# Questions at an Interface: Replacements in a Minibinder for a Bacterial Metal-Binding Protein

The target is a metal-binding protein from bacteria, and the sequence shown may be one domain of it.

Target sequence: MNEKHTVFVCTTCASTWQDGKRVGVSGGQILFDRLTQLYEEWQLAPEFSLQAVECMSACNSPCVVTFAAAGKCTYVFGTLPAEDSAAAILECASKYHAKNDGLLPWSERPEPLKKGIVARVPPMSS

Starting binder, the first parent sequence: SMSVKEYIAEIKRLAIALGLSSEVLAGKGDDPPKDKWVEPKDPETAKIVYKALKAIYEHVKKQQ

Predicted complex (target, then binder):
């Protein structure tokens, strides 16, 4: 009945390929793992679901994270550095949670999320 | 692969199913106009938006 907030992380982003095969840990998996570690101490963790997603087709815009919640704007962020963005993403998710409509003005977003909006899709107005 | 127009049609269908505006901007950049949908003109952006909405849709269905 009550819908929680969700952070989707593309775990195939920033993959390394050798001879047509993915080798090593993708940047998206690194980001997801770091988010999972920070999530353990994050006070809003009960309000959020952290979901790994494959195949967001983010090869040209790695890494990609999506914020979604019922009745709020859906945000797709790209070009997030895999190794440095996790704390900023949770800080931004905290702000998203606090907004009734989920809108995140440029001035309120942490630096990695200021420029990397791929898309914003507002909820139905009525 | 799908064309931009095909991605846009799927984006709109998924938006309606998710209770999002099918008339609202989905594109690159910051703070787009909140009362108008400006369709992505490039297939790369359209595909990313489509895949993001599809992931949300599948997650919501799984919760039910």
């Amino acid at each position: 009945m009550n819908e929680k907030h969700t952070v989707f992380v593309c775990t195939t982003c920033a993959s390394t390929w050798q001879d047509g095969k993915r080798v090593g840990v993708s940047g998206g998996q690194i980001l997801f793992d770091r988010l999972t570690q920070l999530y353990e101490e994050w006070q809003l963790a009960p309000e959020f679901s952290l979901q790994a997603v494959e195949c967001m087709s983010a090869c040209n815009s790695p890494c990609v994270v999506t914020f979604a919640a019922a009745g709020k704007c859906t945000y797709v962020f790209g070009t997030l550095p895999a190794e440095d963005s996790a704390a900023a993403i949770l800080e931004c998710a905290s702000k998203y949670h606090a907004k009734n409509d989920g809108l995140l003005p440029w001035s309120e977003r942490p630096e990695p999320l200021k420029k990397g909006i791929v898309a914003r899709v507002p909820p139905m107005s009525s | 692969s799908m064309s931009v127009k095909e991605y846009i049609a799927e984006i709109k269908r998924l938006a309606i199913a998710l209770g999002l505006s099918s008339e609202v901007l989905a594109g690159k950049g910051d703070d787009p106009p909140k009362d108008k949908w400006v369709e992505p003109k490039d297939p790369e952006t359209a595909k990313i938006v489509y895949k993001a909405l599809k992931a949300i849709y599948e997650h919501v269905k799984k919760q039910q």

Every structure and every binding outcome here is computed; none has been measured in a laboratory.

## Step 1: K47N and H59N

Both replacements fall in the binder's second helix. In the parent sequence, K47 packs against the target's S57, while H59 rests on the target's F8 and Q51. Asparagine is shorter than either residue and uncharged.

What is the likely effect of making K47N and H59N together?

Result: likely a large loss in predicted binding, so the parent sequence stays. The model finds no placement it trusts, which leaves no new contacts to read. One possible reason is that N59 has no ring to lay against F8, though the pair can't be separated.

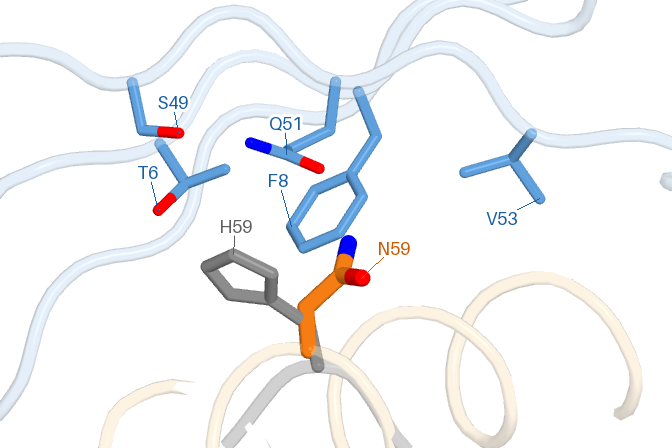
Close-up of H59N laid onto the earlier design's pose, with the old side chain gray, the new one orange, and the target's T6, F8, S49, Q51 and V53 blue. Only one of the repeated predictions is pictured each time, with dashes for its possible hydrogen bonds; the text counts only contacts that most of the models share.

## Step 2: L25N and G29L

L25 sits in the binder's first strand and makes only slight contact with the target's R120, V121 and P122. G29, in a loop, shares a backbone-to-backbone hydrogen bond with the target's I117. One replacement adds polarity and the other adds bulk.

True or false: the variant with L25N and G29L would outperform the parent sequence in binding the target.

Result: false; it is predicted to underperform, and the parent sequence is kept. Again the modelled placement is too uncertain to give contacts. The bulk of L29 may be unwelcome where glycine had none, but L25N could equally be to blame.

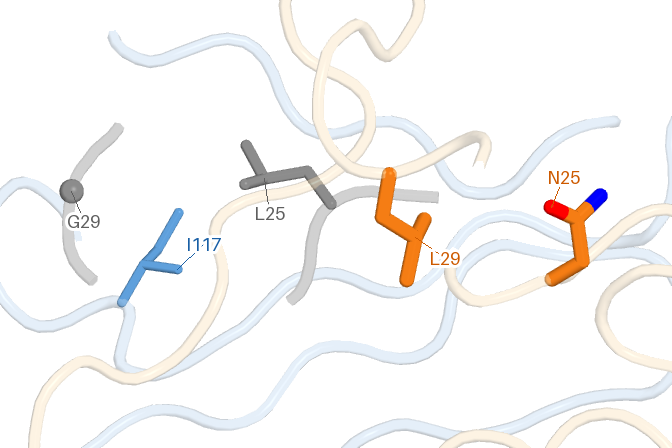
Close-up of L25N and G29L laid onto the earlier design's pose, with the target's I117.

## Step 3: G27K, D35E and H59Y

G27, in the first strand, only grazes the target's I117, V118 and A119. D35, in a loop, has no steady contact with the target. H59, in helix 2, packs on the target's F8 and Q51. The replacements bring a long charged chain, a slightly longer acid and a different ring.

What consequence do these three have for the binding of the binder to the target?

Result: binding is predicted to become stronger, and all three are carried forward. K27 packs on I117 and forms a backbone-to-backbone hydrogen bond with V118. E35 packs on W106 and forms a salt bridge with R109, perhaps because glutamate is longer than aspartate. Y59 keeps both of the histidine's contacts. Binder W37 now packs on I117, A119 and R120. There are costs too: D31 gives up its own salt bridge with R109, K47 leaves S57, and V49 leaves A119. No single replacement can claim the gain.

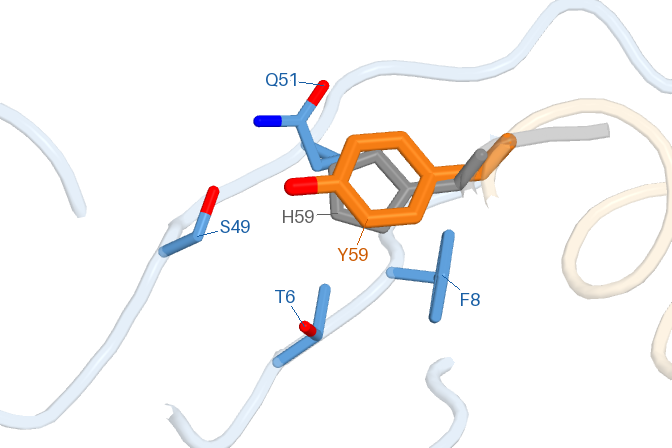
Close-up of H59Y with the target's T6, F8, S49 and Q51.

## Step 4: S21W and D31Y

Both positions lie in binder loops. S21 packs on the target's P122 and shares a backbone-to-backbone hydrogen bond with it. D31 now has no steady target contact. Each replacement installs a large aromatic side chain.

Does the variant with S21W and D31Y retain, exceed or fall short of the binding of the parent sequence?

Result: it is predicted to fall far short, so neither replacement is kept. The pose shifts. W21 only brushes V121, P122 and M124, and Y31 still finds no steady partner. Hydrogen bonds from G19 to M124 and from L25 to R120 disappear, although P32 and K36 now pack on P122. Tryptophan's size at position 21 probably doesn't suit this close contact, but D31Y came along with it.

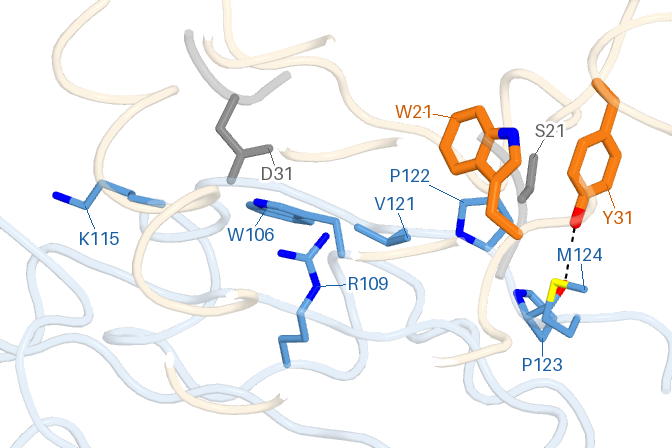
Close-up of S21W and D31Y with the target's W106, R109, K115, V121, P122, P123 and M124.

## Step 5: L20R and Y59F

L20, in a loop, packs on the target's V121. Y59, in helix 2, packs on the target's F8 and Q51. One replacement swaps a greasy chain for a charged one; the other removes only a hydroxyl.

What is the likely effect of L20R with Y59F?

Result: likely no real change in predicted binding, and the parent sequence stays. R20 still packs on V121 and adds a salt bridge with the target's E3 and a hydrogen bond to T74. F59 holds both of tyrosine's contacts, as its ring would suggest. G19 loses its backbone hydrogen bond with M124, while L53 gains packing on V121. New contacts alone don't guarantee a better prediction.

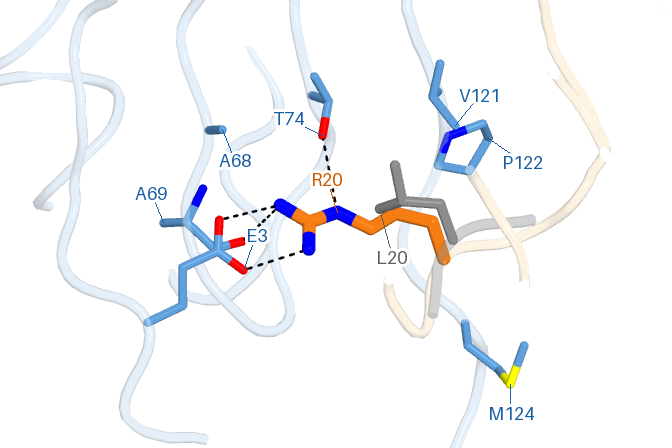
Close-up of L20R with the target's E3, A68, A69, T74, V121, P122 and M124.

## Step 6: L25Q and A52Q

L25, in strand 1, shares a backbone-to-backbone hydrogen bond with the target's R120. A52, in helix 2, packs on the target's T66 and V76. Both replacements bring the same longer, polar side chain.

True or false: this double variant would outperform the parent sequence.

Result: false; it is predicted to underperform, and the parent sequence stands. Q52 packs on V64 and hydrogen-bonds to T66, but Q25 merely grazes S125 and the R120 bond is gone. The pose shifts, and S21 loses its backbone bond with P122. Glutamine may be too large for the small alanine's place, though L25Q shares the blame.

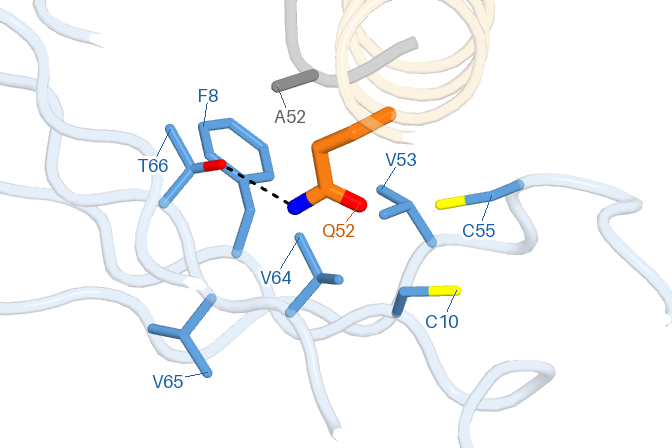
Close-up of A52Q with the target's F8, C10, V53, C55, V64, V65 and T66.

## Step 7: P32G and I56V

P32, in a loop, lightly touches the target's W106. I56, in helix 2, packs on the target's F8, T66 and A68. Both replacements make the side chain smaller.

What consequence do P32G and I56V have for binding?

Result: binding is predicted to become stronger, and both enter the parent sequence. The backbone of G32 now hydrogen-bonds to W106. V56 keeps F8 and A68 but lets go of T66. Elsewhere, K47 packs on S57 and L53 on V121. Valine's greasy character evidently still serves at position 56, but the run doesn't show which replacement brings the gain.

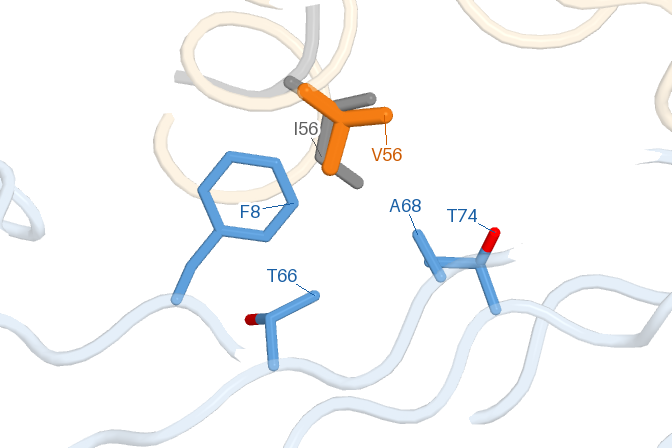
Close-up of I56V with the target's F8, T66, A68 and T74.

## Step 8: A15F and L20W

A15, in helix 1, makes slight contact with the target's V121, and L20, in a loop, packs on that same residue. Both replacements are bulky aromatics.

Does the A15F and L20W variant retain, exceed or fall short of the binding of the parent sequence?

Result: it falls far short in the prediction, and the parent sequence is unchanged. No reliable pose emerges, so the new contacts are unknown. Two large rings converging on one valine may simply be too much bulk.

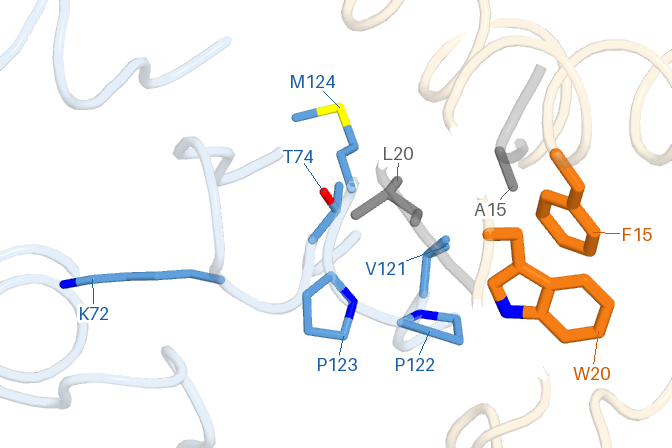
Close-up of L20W and A15F with the target's K72, T74, V121, P122, P123 and M124.

## Step 9: G32L and Y59P

G32, in a loop, offers its backbone hydrogen bond to the target's W106. Y59, in helix 2, packs on F8 and Q51 and now also hydrogen-bonds to S49, all on the target.

What is the likely effect of G32L with Y59P?

Result: likely a large loss in predicted binding; neither replacement is retained. The computed placement can't be relied on. P59 has no aromatic ring to meet F8, which may matter, but G32L is not cleared.

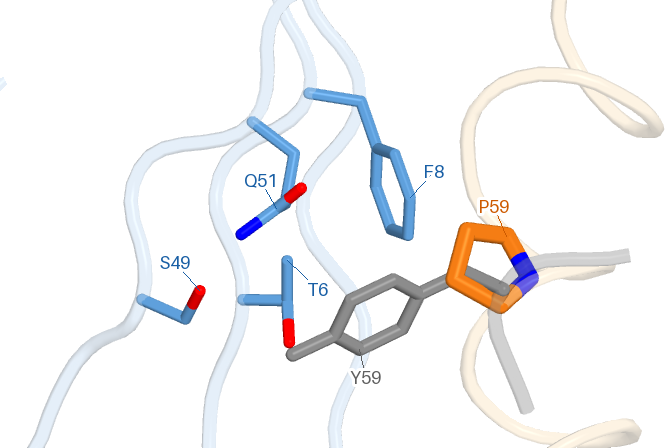
Close-up of Y59P laid onto the earlier design's pose, with the target's T6, F8, S49 and Q51.

## Step 10: V24I, L25V and I48E

V24, in a loop, packs on the target's V121. L25, in strand 1, has its backbone bond with the target's R120. I48, in helix 2, packs on the target's V64. Two replacements stay greasy; the third brings a negative charge.

True or false: the triple variant would outperform the parent sequence.

Result: false; it is expected to underperform, so the parent sequence remains. E48 turns to N60 and S61, packing on the first and hydrogen-bonding to the backbone of both, but contact with V64 is lost. I24 and V25 keep only light touches on V121 and R120. A charged side chain is a poor match for greasy V64, which may explain part of the loss.

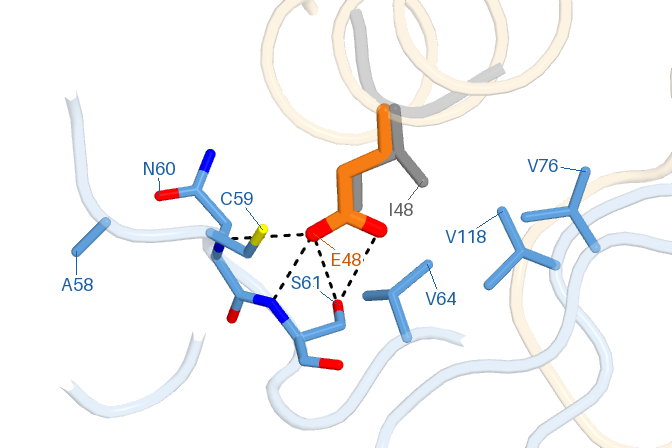
Close-up of I48E with the target's A58, C59, N60, S61, V64, V76 and V118.

## Step 11: S21V and Y59N

S21, in its loop, packs on the target's P122 and shares a backbone-to-backbone hydrogen bond with it. Y59, in helix 2, packs on F8 and Q51 and hydrogen-bonds to S49 of the target.

What consequence does this pair have for binding?

Result: binding is predicted to become much weaker, and the pair is dropped. V21 packs on P123 and M124 instead, without the bond to P122. N59 still packs on F8 and hydrogen-bonds to Q51, but S49 is lost. K51 also leaves the target's C55. Losing the tyrosine ring plausibly hurts, alongside whatever S21V costs.

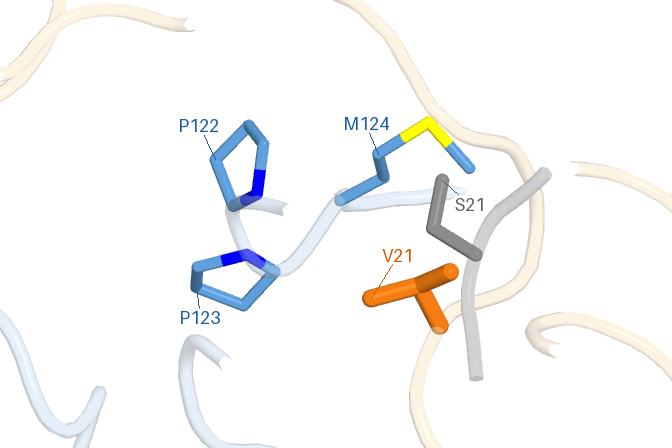
Close-up of S21V, the old binder laid onto the new pose, with the target's P122, P123 and M124.

## Step 12: A52E and L53Q

These neighbors sit in helix 2. A52 packs on the target's T66 and V76, and L53 on the target's T74 and V121. The replacements introduce a charge and a polar amide.

Does this variant retain, exceed or fall short of the binding of the parent sequence?

Result: it is predicted to fall far short, and the parent sequence carries on. With no dependable pose, the contacts can't be compared. Placing charge and polarity beside V76 and V121 is a likely handicap, shared between the two replacements.

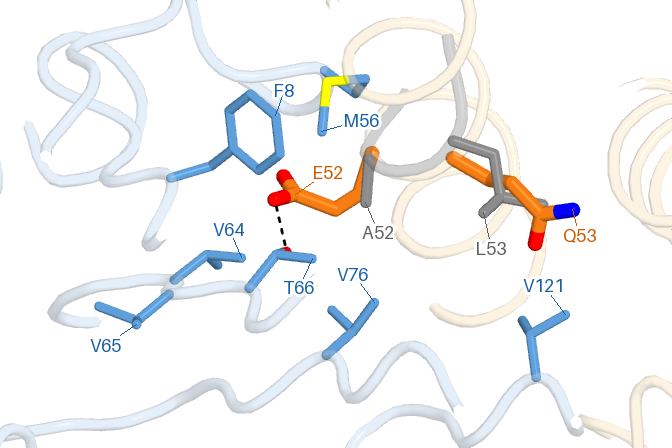
Close-up of A52E and L53Q with the target's F8, M56, V64, V65, T66, V76 and V121.

## Step 13: L20M and S21T

L20 packs on the target's V121; its loop neighbor S21 packs on P122 and holds a backbone-to-backbone hydrogen bond with it. Both replacements are conservative: greasy for greasy, hydroxyl for hydroxyl.

What is the likely effect of L20M with S21T?

Result: likely a loss in predicted binding, so the parent sequence is kept. Yet M20 packs on both T74 and V121. T21 preserves the P122 contacts, adds a side-chain hydrogen bond to that residue's backbone, and reaches M124. The contacts don't explain this result.

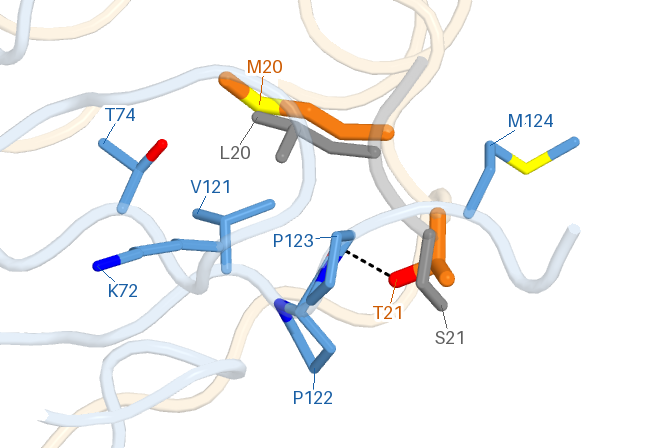
Close-up of S21T and L20M with the target's K72, T74, V121, P122, P123 and M124.

## Step 14: G19L, L25N and I48L

G19, in a loop, and L25, in strand 1, hold backbone-to-backbone hydrogen bonds with the target's M124 and R120 respectively. I48, in helix 2, packs on the target's V64.

True or false: this triple variant would outperform the parent sequence.

Result: false; it is predicted to underperform by a wide margin, and nothing is carried forward. The model commits to no clear pose. Leucine's bulk at a former glycine is one suspect, but three changes together leave the cause open.

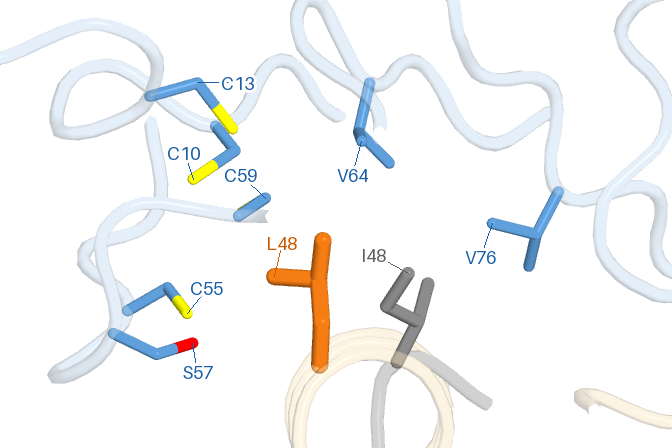
Close-up of I48L with the target's C10, C13, C55, S57, C59, V64 and V76.

## Step 15: V24R and L25E

V24, in a loop, packs on the target's V121, and L25, next door in strand 1, keeps its backbone bond with the target's R120. The replacements place opposite charges side by side.

What consequence do V24R and L25E have for binding?

Result: binding is predicted to become much weaker, and the parent sequence holds. The pose is again too doubtful to interpret. R24 puts a charge where a greasy chain met V121, a probable mismatch, though L25E may contribute as well.

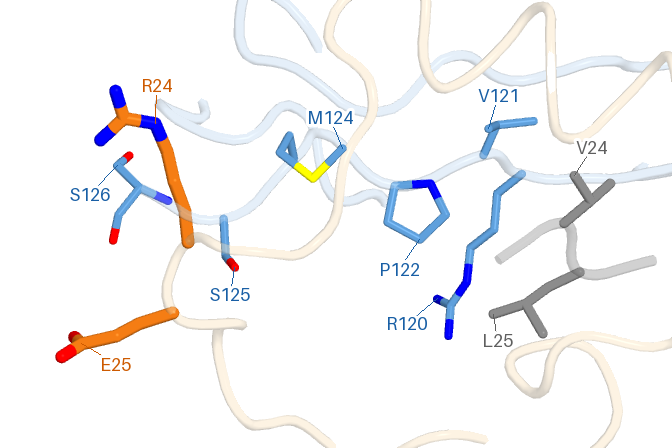
Close-up of L25E and V24R laid onto the earlier design's pose, with the target's R120, V121, P122, M124, S125 and S126.

## Step 16: E23I and K34N

Both positions are in loops. E23 lightly touches the target's R120, V121 and P122, while K34 has no steady target contact. Both replacements remove a charge.

Does this variant retain, exceed or fall short of the binding of the parent sequence?

Result: it is predicted to exceed it, and both replacements join the parent sequence. I23 packs on P122, a sensible pairing of greasy surfaces. N34 still has no steady contact. Nearby, S21 gains a side-chain hydrogen bond to the backbone of P122, L25 packs on R120, and D31 hydrogen-bonds to W106. In exchange, S21 no longer packs on P122, and V24 and L53 both leave V121.

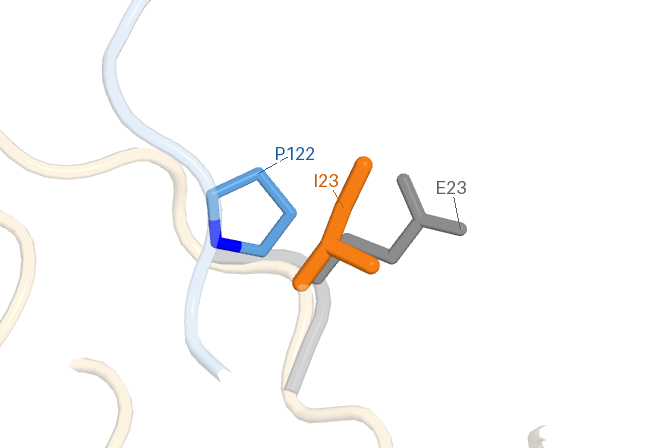
Close-up of E23I with the target's P122.

## Step 17: L20G, I23A and A55Q

L20 and I23, both in loops, pack on the target's V121 and P122 respectively. A55, in helix 2, packs on the target's V53. Two replacements shrink the side chain; one enlarges it.

What is the likely effect of the three together?

Result: likely a large loss in predicted binding, and the parent sequence stays. G20 only skims P123 and S125. A23 still packs on P122, and Q55 keeps V53 while hydrogen-bonding to the backbone of E54. S21 loses its side-chain bond to P122. The missing leucine side chain at V121 is a plausible cause, but not an isolated one.

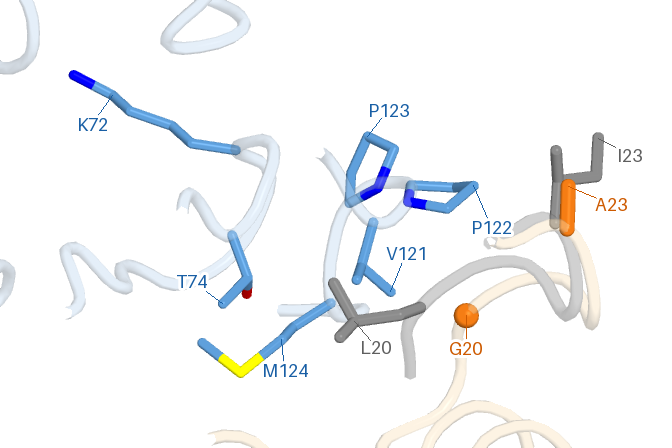
Close-up of L20G and I23A with the target's K72, T74, V121, P122, P123 and M124.

## Step 18: L20V, E35G and K51R

L20 packs on the target's V121. E35, in a loop, packs on W106 and forms a salt bridge with R109. K51, in helix 2, packs on C55.

True or false: this variant would outperform the parent sequence.

Result: false; a large drop is predicted, and the parent sequence is unaltered. V20 packs on V121 and M124, and R51 on C55 and M56, but G35 has no steady contact. D31 picks up a salt bridge with R109, while S21 loses both hydrogen bonds to P122 and I23 stops packing there. Removing the acid at position 35 is a likely contributor, since glycine can offer no charge.

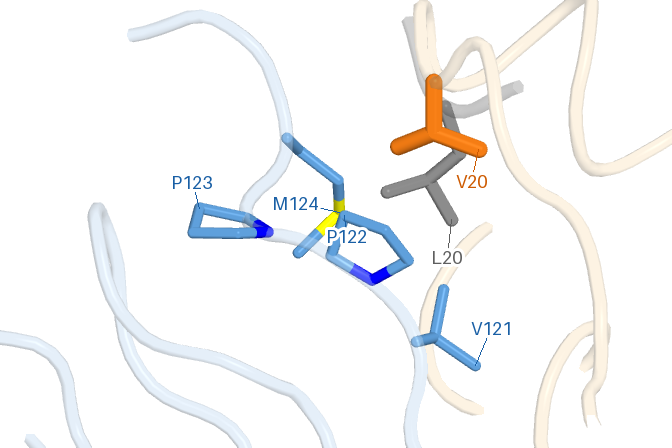
Close-up of L20V, the old binder laid onto the new pose, with the target's V121, P122, P123 and M124.

## Step 19: W37H and V56S

W37, in a loop, packs on the target's I117, A119 and R120. V56, in helix 2, packs on the target's F8 and A68.

What consequence do W37H and V56S have for binding?

Result: binding is predicted to become much weaker, and the parent sequence stays. H37 reaches only I117, and S56 only F8; I23 also loses P122. Both new side chains are smaller and more polar, which fits the reduced packing, though the loss can't be divided between them.

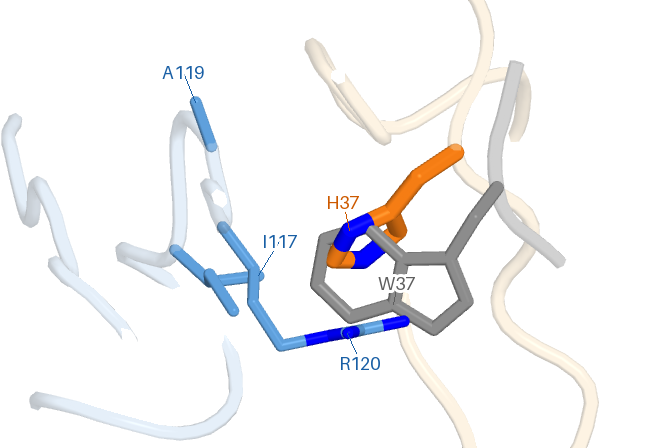
Close-up of W37H with the target's I117, A119 and R120.

## The Final Sequence

The best design is the parent sequence reached at E23I and K34N. It also carries G27K, D35E, H59Y, P32G and I56V, and its predicted binding is far better than the start's.

Final binder: SMSVKEYIAEIKRLAIALGLSSIVLAKKGDDGPNEKWVEPKDPETAKIVYKALKAVYEYVKKQQ

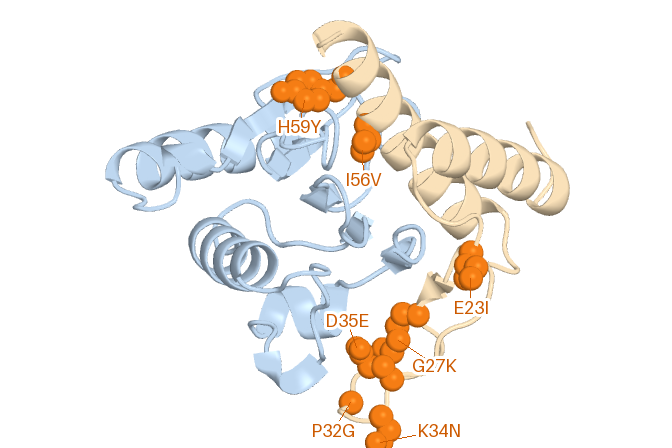
The whole final complex, target pale blue and binder pale orange, with the side chains that differ from the start shown as orange spheres.

## What This Target Wants from a Binder

The predictions favor a ring at position 59, against the target's F8 and Q51. Histidine, tyrosine and phenylalanine all serve there, while asparagine and proline appear only in losing variants. Further along helix 2, they favor small alanines at 52 and 55 and a compact greasy residue at 56. Glutamine or glutamate at 52, glutamine at 55 and serine at 56 all accompany losses.

Around the target's V121 and P122, the safest choices are L20, S21, I23, V24 and L25. At 20, tryptophan, glycine, valine and methionine all come with losses; arginine, tested alongside Y59F, ties. At 21, keeping the backbone bond with P122 looks useful but not sufficient, since threonine keeps it and still loses ground alongside L20M. Every replacement tried at 25 loses, always in company.

On the last stretch, the predictions favor K27 on I117, G32 near W106, E35 for its salt bridge with R109, and the broad ring of W37 over I117, A119 and R120. D31 hydrogen-bonds to W106 but sits close to the target's E111, a like charge that may be a remaining weakness.

What to avoid, then, is charge facing the greasy patches, extra bulk where small residues sit, and the loss of large packing side chains. Most replacements were tested in groups, so these are leanings to test one at a time, not settled rules.